A proline sits at the center of this site on a phage tail assembly protein from Parasutterella, in a short loop that follows a helix. To one side lies a hairpin bearing a phenylalanine and several glutamates, and to the other a helical surface of methionines, polar and charged residues. The binder is a nanobody, numbered sequentially along its chain rather than by an antibody scheme. Nothing here is measured: the structures and outcomes are all computed predictions.

Target sequence: MQLTVPVKFGEEEITELKFKKPSGRQIRETGFPFSLEAEGAMAMKAALCMKYISMCASIPMSVVEKLDPVDLVAASGEVCSFFGTREQDSSSTARSNS

Starting nanobody: QVQLQESGGGLVQAGGSLRLSCAASGTFSSETIPGWYRQAPGKERELVAGIISLSTPAYADSVKSRFTISRDNAKNTVYLQMNSLKPEDTAVYYCAAIDLARGPREYWGQGTQVTVSS

Folding the sequences together gives this model.
């Protein structure tokens, strides 16, 4: 996932986040990053999503806390997608699955 | 429980070198983000060097090109090589490790004093 606003960690400028699937142990220790709402809707829980962003992108929470809000929402969507579908497209964006 | 033990601090003349070591004891996952932080008197603790995204070193501007972070996974040890030391580098240096396998949990060493005399 490319960041719209790069984040600095020291002199290093982070421009991209690379996500890996969370393990069953990480899920057990952390809980699900969403709640189920009425009618089966899913509401993302920001604090938990940020923990998953840290774990799945292998970055400190101090970096996650500096993400632009747009990038934070996008990253939250990326980590929540691990719980929704089995469609994992490593090149991702131009190919639509039905 | 994981405990971190720093070593290698001390008194050194300006222009000199030191190598800090951080040995981890106990058991934690291989998915760990190591780092070195420092705190000078009357200042906030600041990042000195860290490894992010499992492989990318990051440095504070004030130490770039002079300090090198490295990791020996077989020895469960992280190093900070400090070259061309300046009096401004005087601080307590802390090793940190963030365990990603158990929800992000931070482990900190007790710190080691580095004093650079002019």
């Amino acid at each position: 996932m490319q960041l719209t606003v790069p984040v600095k960690f020291g002199e290093e400028e982070i421009t991209e986040l690379k996500f890996k699937k969370p393990s069953g142990r990480q899920i057990r220790e952390t809980g699900f990053p969403f709640s189920l709402e009425a009618e089966g809707a899913m509401a993302m829980k920001a604090a938990l999503c940020m923990k998953y962003i840290s774990m799945c992108a292998s970055i400190p929470m101090s970096v996650v806390e500096k993400l632009d809000p747009v990038d934070l929402v996008a990253a939250s969507g990326e980590v929540c997608s691990f719980f929704g579908t089995r469609e994992q497209d490593s090149s991702s964006t131009a190919r639509s699955n039905s | 429980q994981v405990q971190l033990q720093e070593s290698g601090g001390g008194l050194v003349q300006a222009g000199g070198s030191l190598r800090l070591s951080c040995a981890a004891s106990g058991t934690f996952s291989s998915e760990t983000i190591p780092g070195w932080y420092r705190q000078a008197p009357g200042k906030e603790r600041e990042l000195v060097a860290g490894i992010i995204s499992l492989s990318t070193p990051a440095y504070a501007d004030s130490v770039k090109s002079r300090f090198t972070i490295s990791r020996d996974n077989a020895k469960n040890t992280v190093y900070l090589q400090m070259n061309s030391l300046k009096p401004e580098d005087t601080a307590v240096y802390y090793c940190a490790a963030i365990d990603l396998a158990r929800g992000p949990r931070e482990y900190w060493g007790q710190g080691t004093q580095v004093t650079v005399s002019s």

In the starting model, the nanobody's Ile33, Ile52 and Ile98, one from each CDR, converge on that proline, target Pro60. Binder Leu47, Ile52 and Ala58 gather around target Phe9, and backbone hydrogen bonds join binder Ser53 to target Ser58 and binder Tyr59 to target Glu11. CDR3 lies across the helices. Each variant is built on, and compared with, the best design so far, which we call the baseline.

If L54F is tested, it should come out ahead of the starting design. Leu54, in CDR2, only grazes target Ser58, whereas the phenylalanine lies against target Lys20, Ala57 and Ser58 and hydrogen-bonds to that serine through its backbone. The broad ring probably covers the lysine's aliphatic stem and the adjoining loop better than leucine can. Binder Glu31 loses its salt bridge to target Lys20 and binder Lys64 leaves target Glu11, but the trade is favorable, and Phe54 enters the baseline.

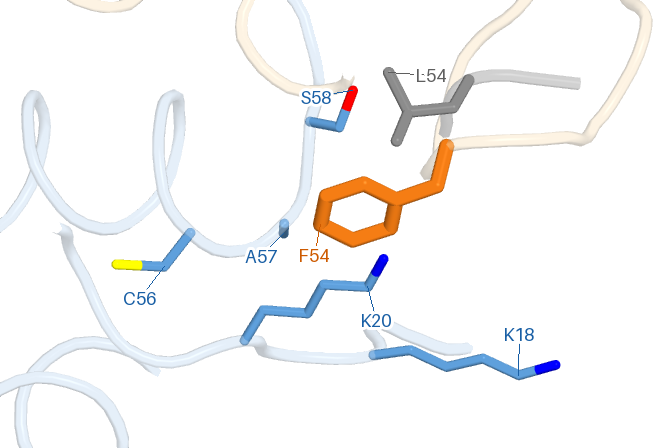
L54F beside target Lys20, Ala57 and Ser58, with the old side chain in gray, the new one in orange and target residues in blue. Here and below, any dashes link polar atoms that lie close in one sampled model; some don't hold up in repeat predictions, and the text doesn't count them.

For the binder carrying S53N, predicted association with the target is on par with the baseline. The asparagine keeps this CDR2 position's backbone pairing with target Ser58 and adds hydrogen bonds to the main chain of target Lys18 and Ala57. Next door, however, binder Phe54 loses its own backbone bond. Gain and loss may simply cancel, and Ser53 stays.

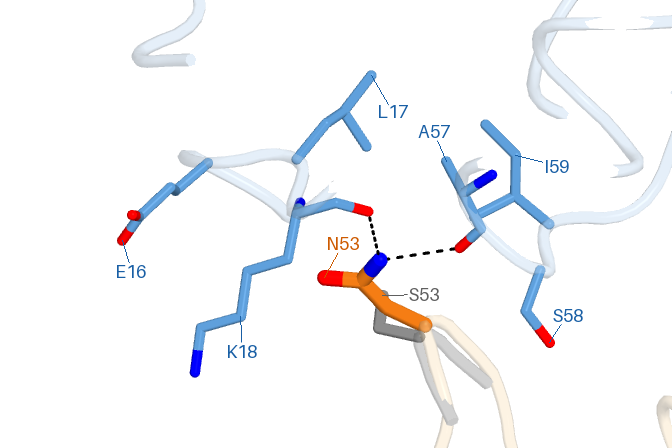
S53N with target Lys18, Ala57 and Ser58.

With I33T in place, predicted binding falls. Ile33, in CDR1, rests on target Ser58, Ile59 and Pro60 in the baseline, while the threonine variant cannot be placed reliably. Threonine keeps the branched shape but is smaller and more polar, so a loss of hydrophobic cover over this loop is a reasonable guess.

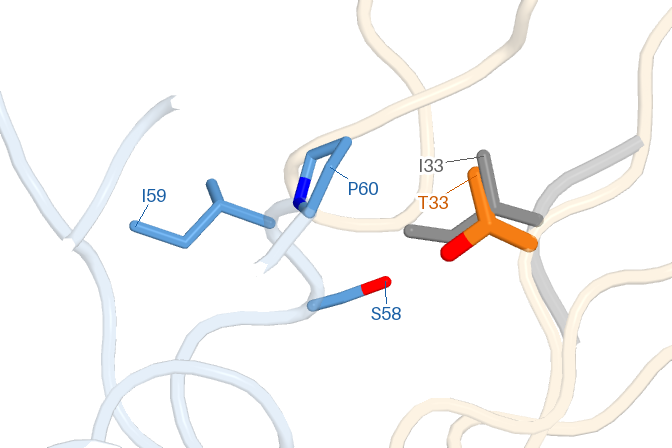
I33T next to target Ser58, Ile59 and Pro60.

If F54W + Y59D is tested, it should finish far behind the baseline. No dependable arrangement emerges to show what becomes of binder Phe54's packing or binder Tyr59's backbone bond to target Glu11. The indole may be too large, or the aspartate may be repelled by the acidic hairpin; this variant cannot separate the two.

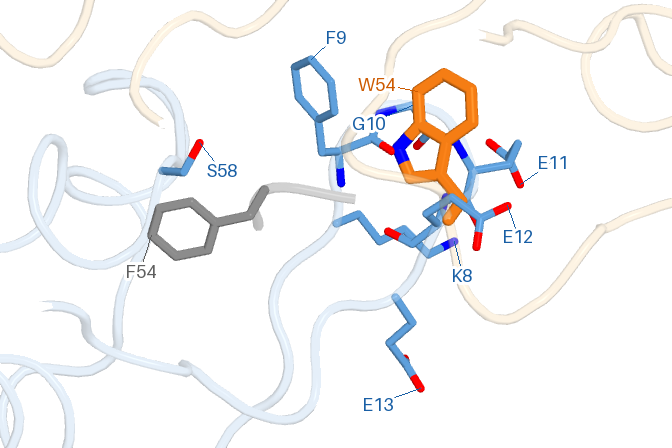
F54W, with the variant laid onto the earlier design's pose and target Lys8 through Glu13 and Ser58 drawn.

For the nanobody carrying I33R, modelled association is strongly disfavored relative to the baseline. The complex is again too uncertain to read. Arginine would put a long, charged chain where isoleucine meets target Ile59 and Pro60, and together with the threonine result this suggests that the position needs a compact hydrocarbon.

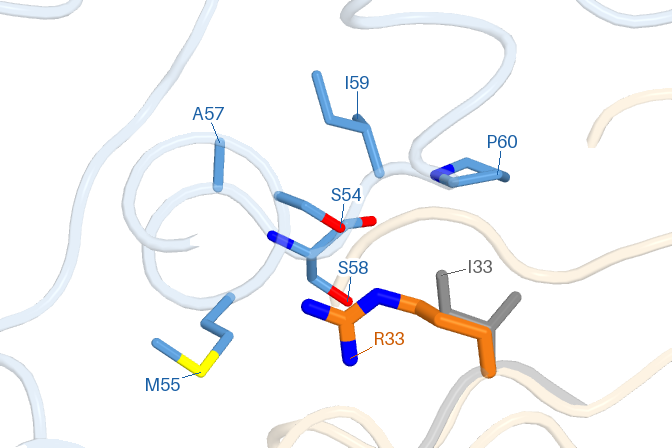
I33R laid onto the earlier design's pose, near target Ser58, Ile59 and Pro60.

With P104L in place, computed binding rises sharply. In the current baseline, Pro104 of CDR3 reaches only target Met61, whereas leucine also contacts target Lys51, Ser54 and Met55. Methionines and the stem of a lysine make a pliable, greasy surface, and leucine probably extends into it where the proline ring falls short. The replacement is carried forward.

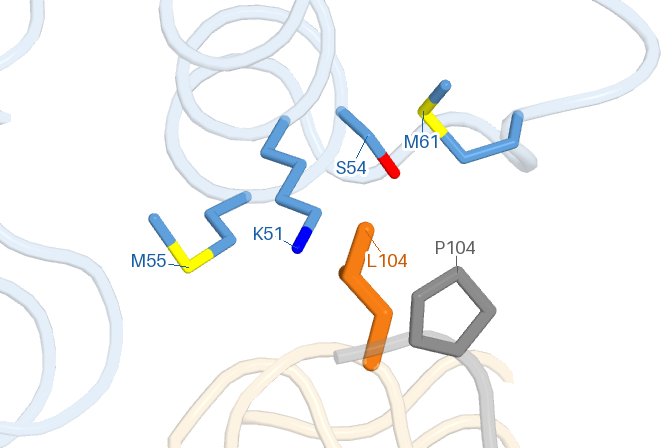
P104L among target Lys51, Ser54, Met55 and Met61.

Put to the test, T32V + L100T should come out ahead of the baseline. In CDR1, Thr32 only brushes target Ser58, and valine has no persistent contact. In CDR3, Leu100 leans on target Ser58 and bonds through its backbone to target Gln26; threonine instead hydrogen-bonds to that glutamine through its side chain and rests on target Met55. Binder Phe54 also picks up target Cys56. The contacts make Thr100 the more tempting explanation, but neither replacement is tried alone, and both join the baseline.

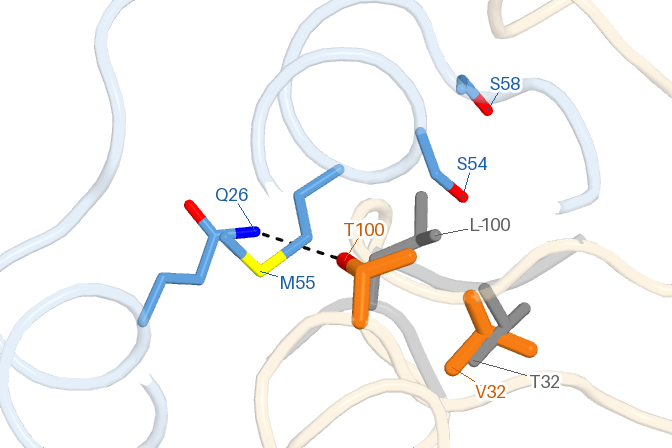
T32V + L100T with target Gln26, Met55 and Ser58.

For the binder carrying F54A, association is predicted to be heavily disfavored. The phenyl ring spans target Lys20, Cys56, Ala57 and Ser58, whereas alanine scarcely reaches the serine and no longer makes the backbone bond to it. Since nothing else is replaced, this is direct evidence that the modelled interface depends on the ring.

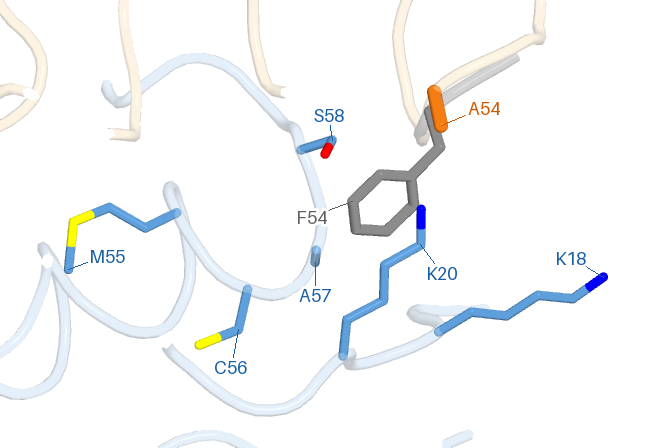
F54A facing target Lys20, Cys56, Ala57 and Ser58.

With F54T + I98M in place, expected binding drops steeply, and the nanobody finds no convincing position on the target. Removing the Phe54 ring could be enough, given the alanine result. Yet binder Ile98 sits on target Pro60 in the baseline, and a flexible methionine there may carry a cost of its own.

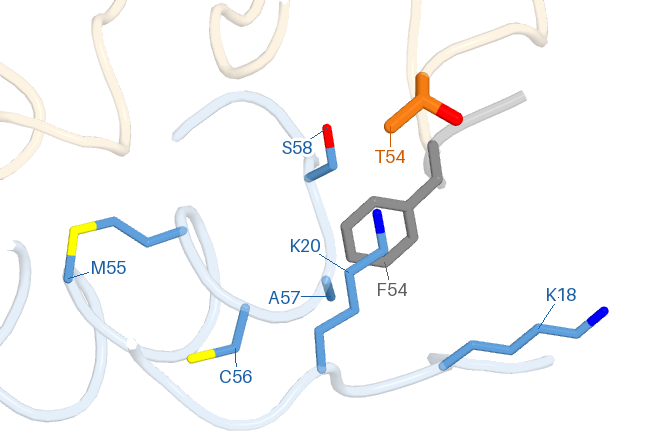
F54T near target Lys20, Cys56, Ala57 and Ser58.

If S53I is tested, it should trail the baseline by a wide margin. Binder Ser53 pairs backbone to backbone with target Ser58, and the variant offers no trustworthy contacts for comparison. Because asparagine is tolerated here, size alone is an unlikely cause. A hydrophobic side chain that branches right beside the main chain may interfere with that close approach.

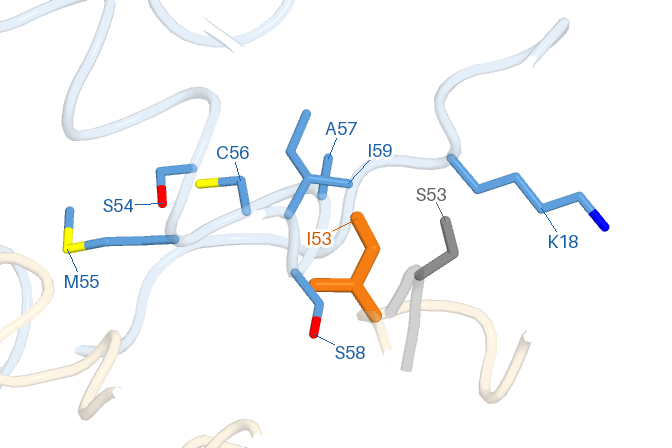
S53I laid onto the earlier design's pose, beside target Lys18, Ala57, Ser58 and Ile59.

For the variant carrying E31D, computed association is about equal to the baseline's. Glu31 in CDR1 now hydrogen-bonds to target Ser23; the shorter aspartate gives this up and just skims target Gln26. The bond appears to be worth little, as is common for polar contacts that water can replace. The baseline keeps Glu31.

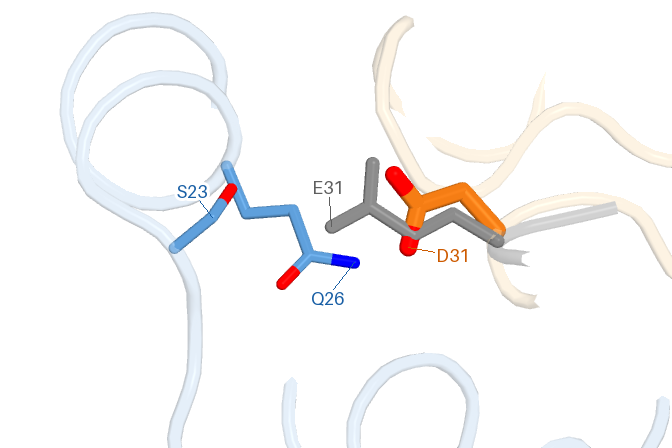
E31D with target Ser23 and Gln26.

With S53E in place, predicted binding stays level. The backbone bond to target Ser58 survives, although the new carboxylate comes close to target Glu12. Serine, asparagine and glutamate are all polar and unbranched at the beta carbon, which may be why each preserves the pairing. Ser53 is retained.

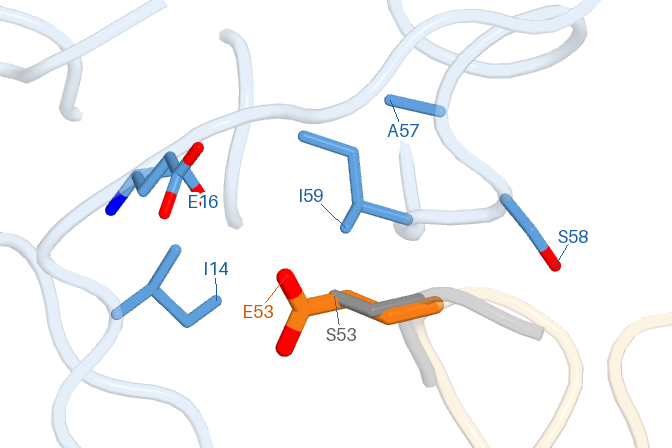
S53E near target Ile14, Glu16 and Ser58.

If A101S is tested, it should come out even with the baseline. Alanine and serine at this CDR3 position both rest against target Arg25, and the added hydroxyl finds no hydrogen-bond partner on the target. Ala101 remains.

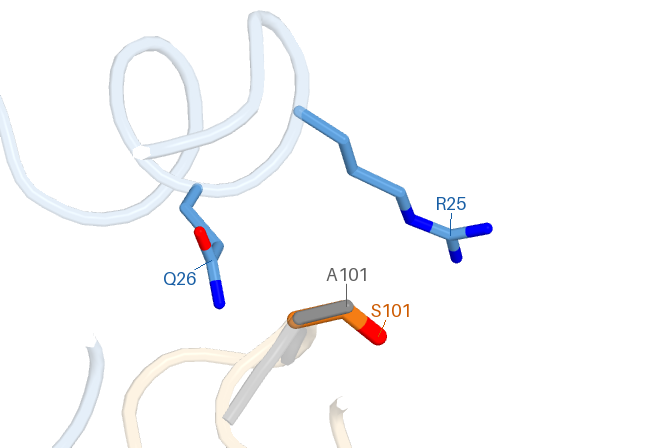
A101S beside target Arg25 and Gln26.

For the binder carrying Y59R, modelled association is far less favorable than the baseline's, with no well-defined complex. One might expect arginine to suit the target's nearby glutamates, and binder Tyr59's bond to target Glu11 uses only backbone atoms, so the contacts do not explain the loss. Perhaps the tyrosine ring supports this end of CDR2, which would also fit the earlier variant containing Y59D.

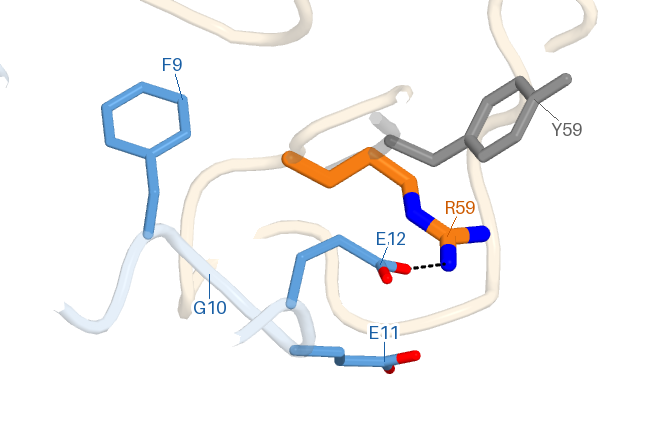
Y59R alongside target Phe9, Gly10, Glu11 and Glu12.

With A101L in place, binding is expected to hold steady. Leucine keeps alanine's contact with target Arg25 and extends to target Gln26, but extra hydrocarbon against these polar side chains seems to earn nothing. The replacement is not kept.

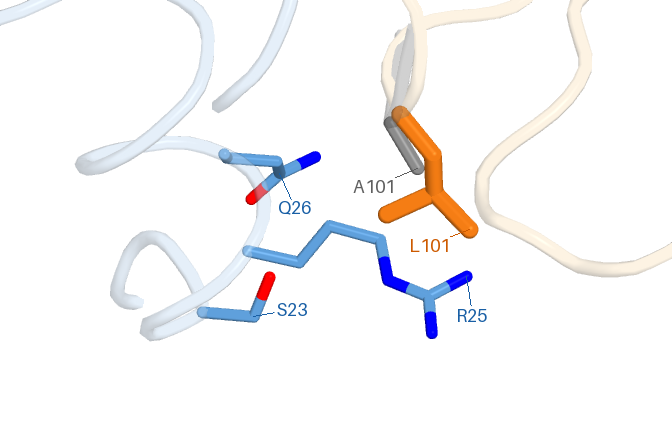
A101L with target Ser23, Arg25 and Gln26.

If G50V + F54H is tested, it should land far behind the baseline. In CDR2, valine settles against target Phe9, which Gly50 hardly reaches. Histidine keeps most of Phe54's contacts, adds target Lys18, and hydrogen-bonds to the backbone of that lysine and of target Cys56. Elsewhere, binder Thr56 leaves target Glu12 and binder Lys64 meets target Glu11. These contacts give no obvious reason for so large a loss. Burying a polar ring may be costly, or the valine may nudge CDR2 out of place.

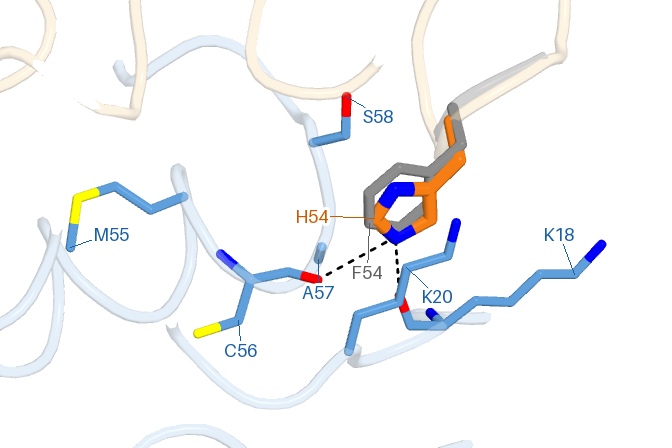
F54H against target Lys18, Lys20, Cys56, Ala57 and Ser58.

For the nanobody carrying F54G + A101L, predicted association is strongly disfavored. Glycine retains only a faint touch on target Ser58, while Leu101 again contacts target Arg25 and Gln26. In the binder's framework, Lys64 takes over from Asp61 against target Glu11. Since A101L alone is neutral, the missing ring at position 54 is very likely responsible.

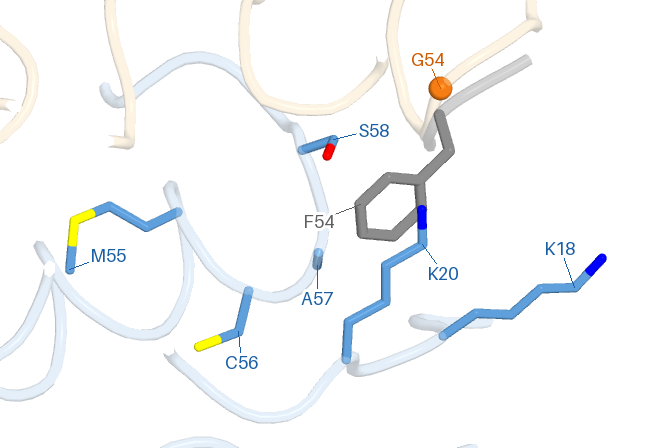
F54G opposite target Lys20, Cys56, Ala57 and Ser58.

With I52F in place, computed binding falls a long way. Ile52 in CDR2 fits among target Phe9, Ile14 and Pro60; phenylalanine keeps the first and last but exchanges Ile14 for target Val63. The effects spread: binder Thr56 and Ala58 lose target Glu12, binder Phe54 loses target Cys56, and framework Asp61 and Lys64 gain target Gly10 and Glu11, respectively. It looks as though the ring is too bulky for this hollow and shifts the nanobody.

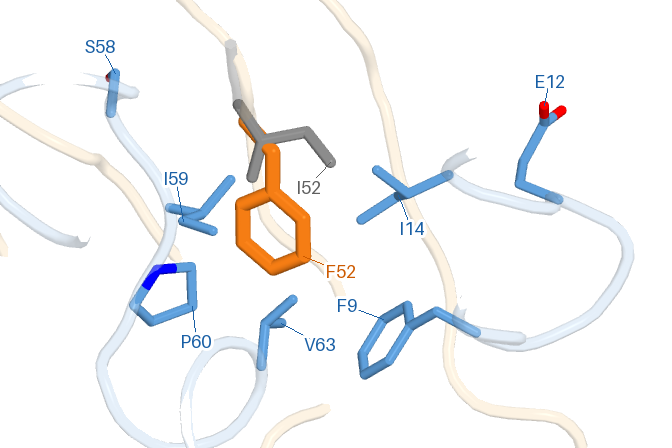
I52F among target Phe9, Ile14, Pro60 and Val63.

If T100G is tested, it should come out behind the baseline. Glycine still bonds to target Gln26, now through its backbone, but lacks threonine's contact with target Met55, and binder Leu104 slips off target Met61. Less packing and a more mobile CDR3 are plausible causes, and Thr100 stays.

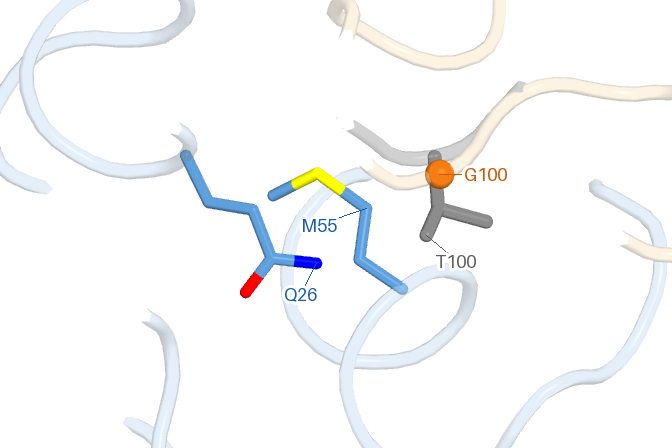
T100G with target Gln26 and Met55.

The best design overall is therefore T32V + L54F + L100T + P104L. It is predicted to bind far better than the starting nanobody, and its interface is modelled with confidence.

Final nanobody: QVQLQESGGGLVQAGGSLRLSCAASGTFSSEVIPGWYRQAPGKERELVAGIISFSTPAYADSVKSRFTISRDNAKNTVYLQMNSLKPEDTAVYYCAAIDTARGLREYWGQGTQVTVSS

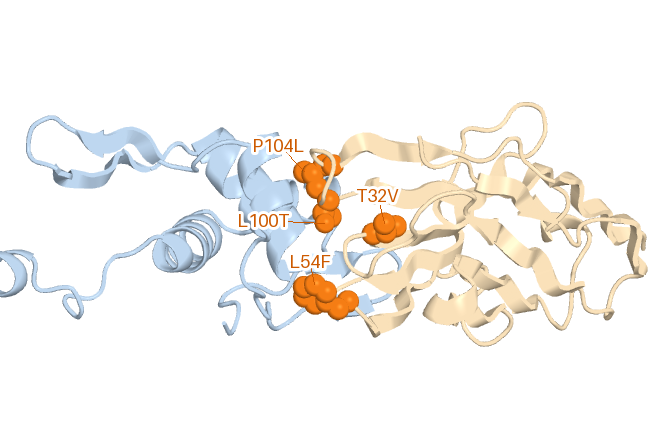
The whole final complex, with the target in pale blue, the binder in pale orange and the side chains that differ from the start as orange spheres.

The predictions favor a binder that surrounds target Pro60 with compact aliphatic side chains, here Ile33, Ile52 and Ile98, and pairs its CDR2 backbone with target Ser58 and Glu11. Around that core, they favor phenylalanine at binder position 54, lying between target Lys20 and the Cys56 to Ser58 stretch, and leucine at binder position 104, on the patch formed by target Met55 and Met61. Threonine suits binder position 100, where it reaches both target Gln26 and Met55, although its advantage over leucine is seen only together with binder Val32.

Binder positions 31 and 101 accept the replacements tried without benefit, and position 53 accepts asparagine or glutamate, so an added contact is not in itself a gain. On the nanobody, the predictions argue against stripping the ring from position 54, putting threonine or arginine at 33, enlarging Ile52 to phenylalanine, placing isoleucine at 53, exchanging Tyr59 for a charged residue, or cutting position 100 back to glycine.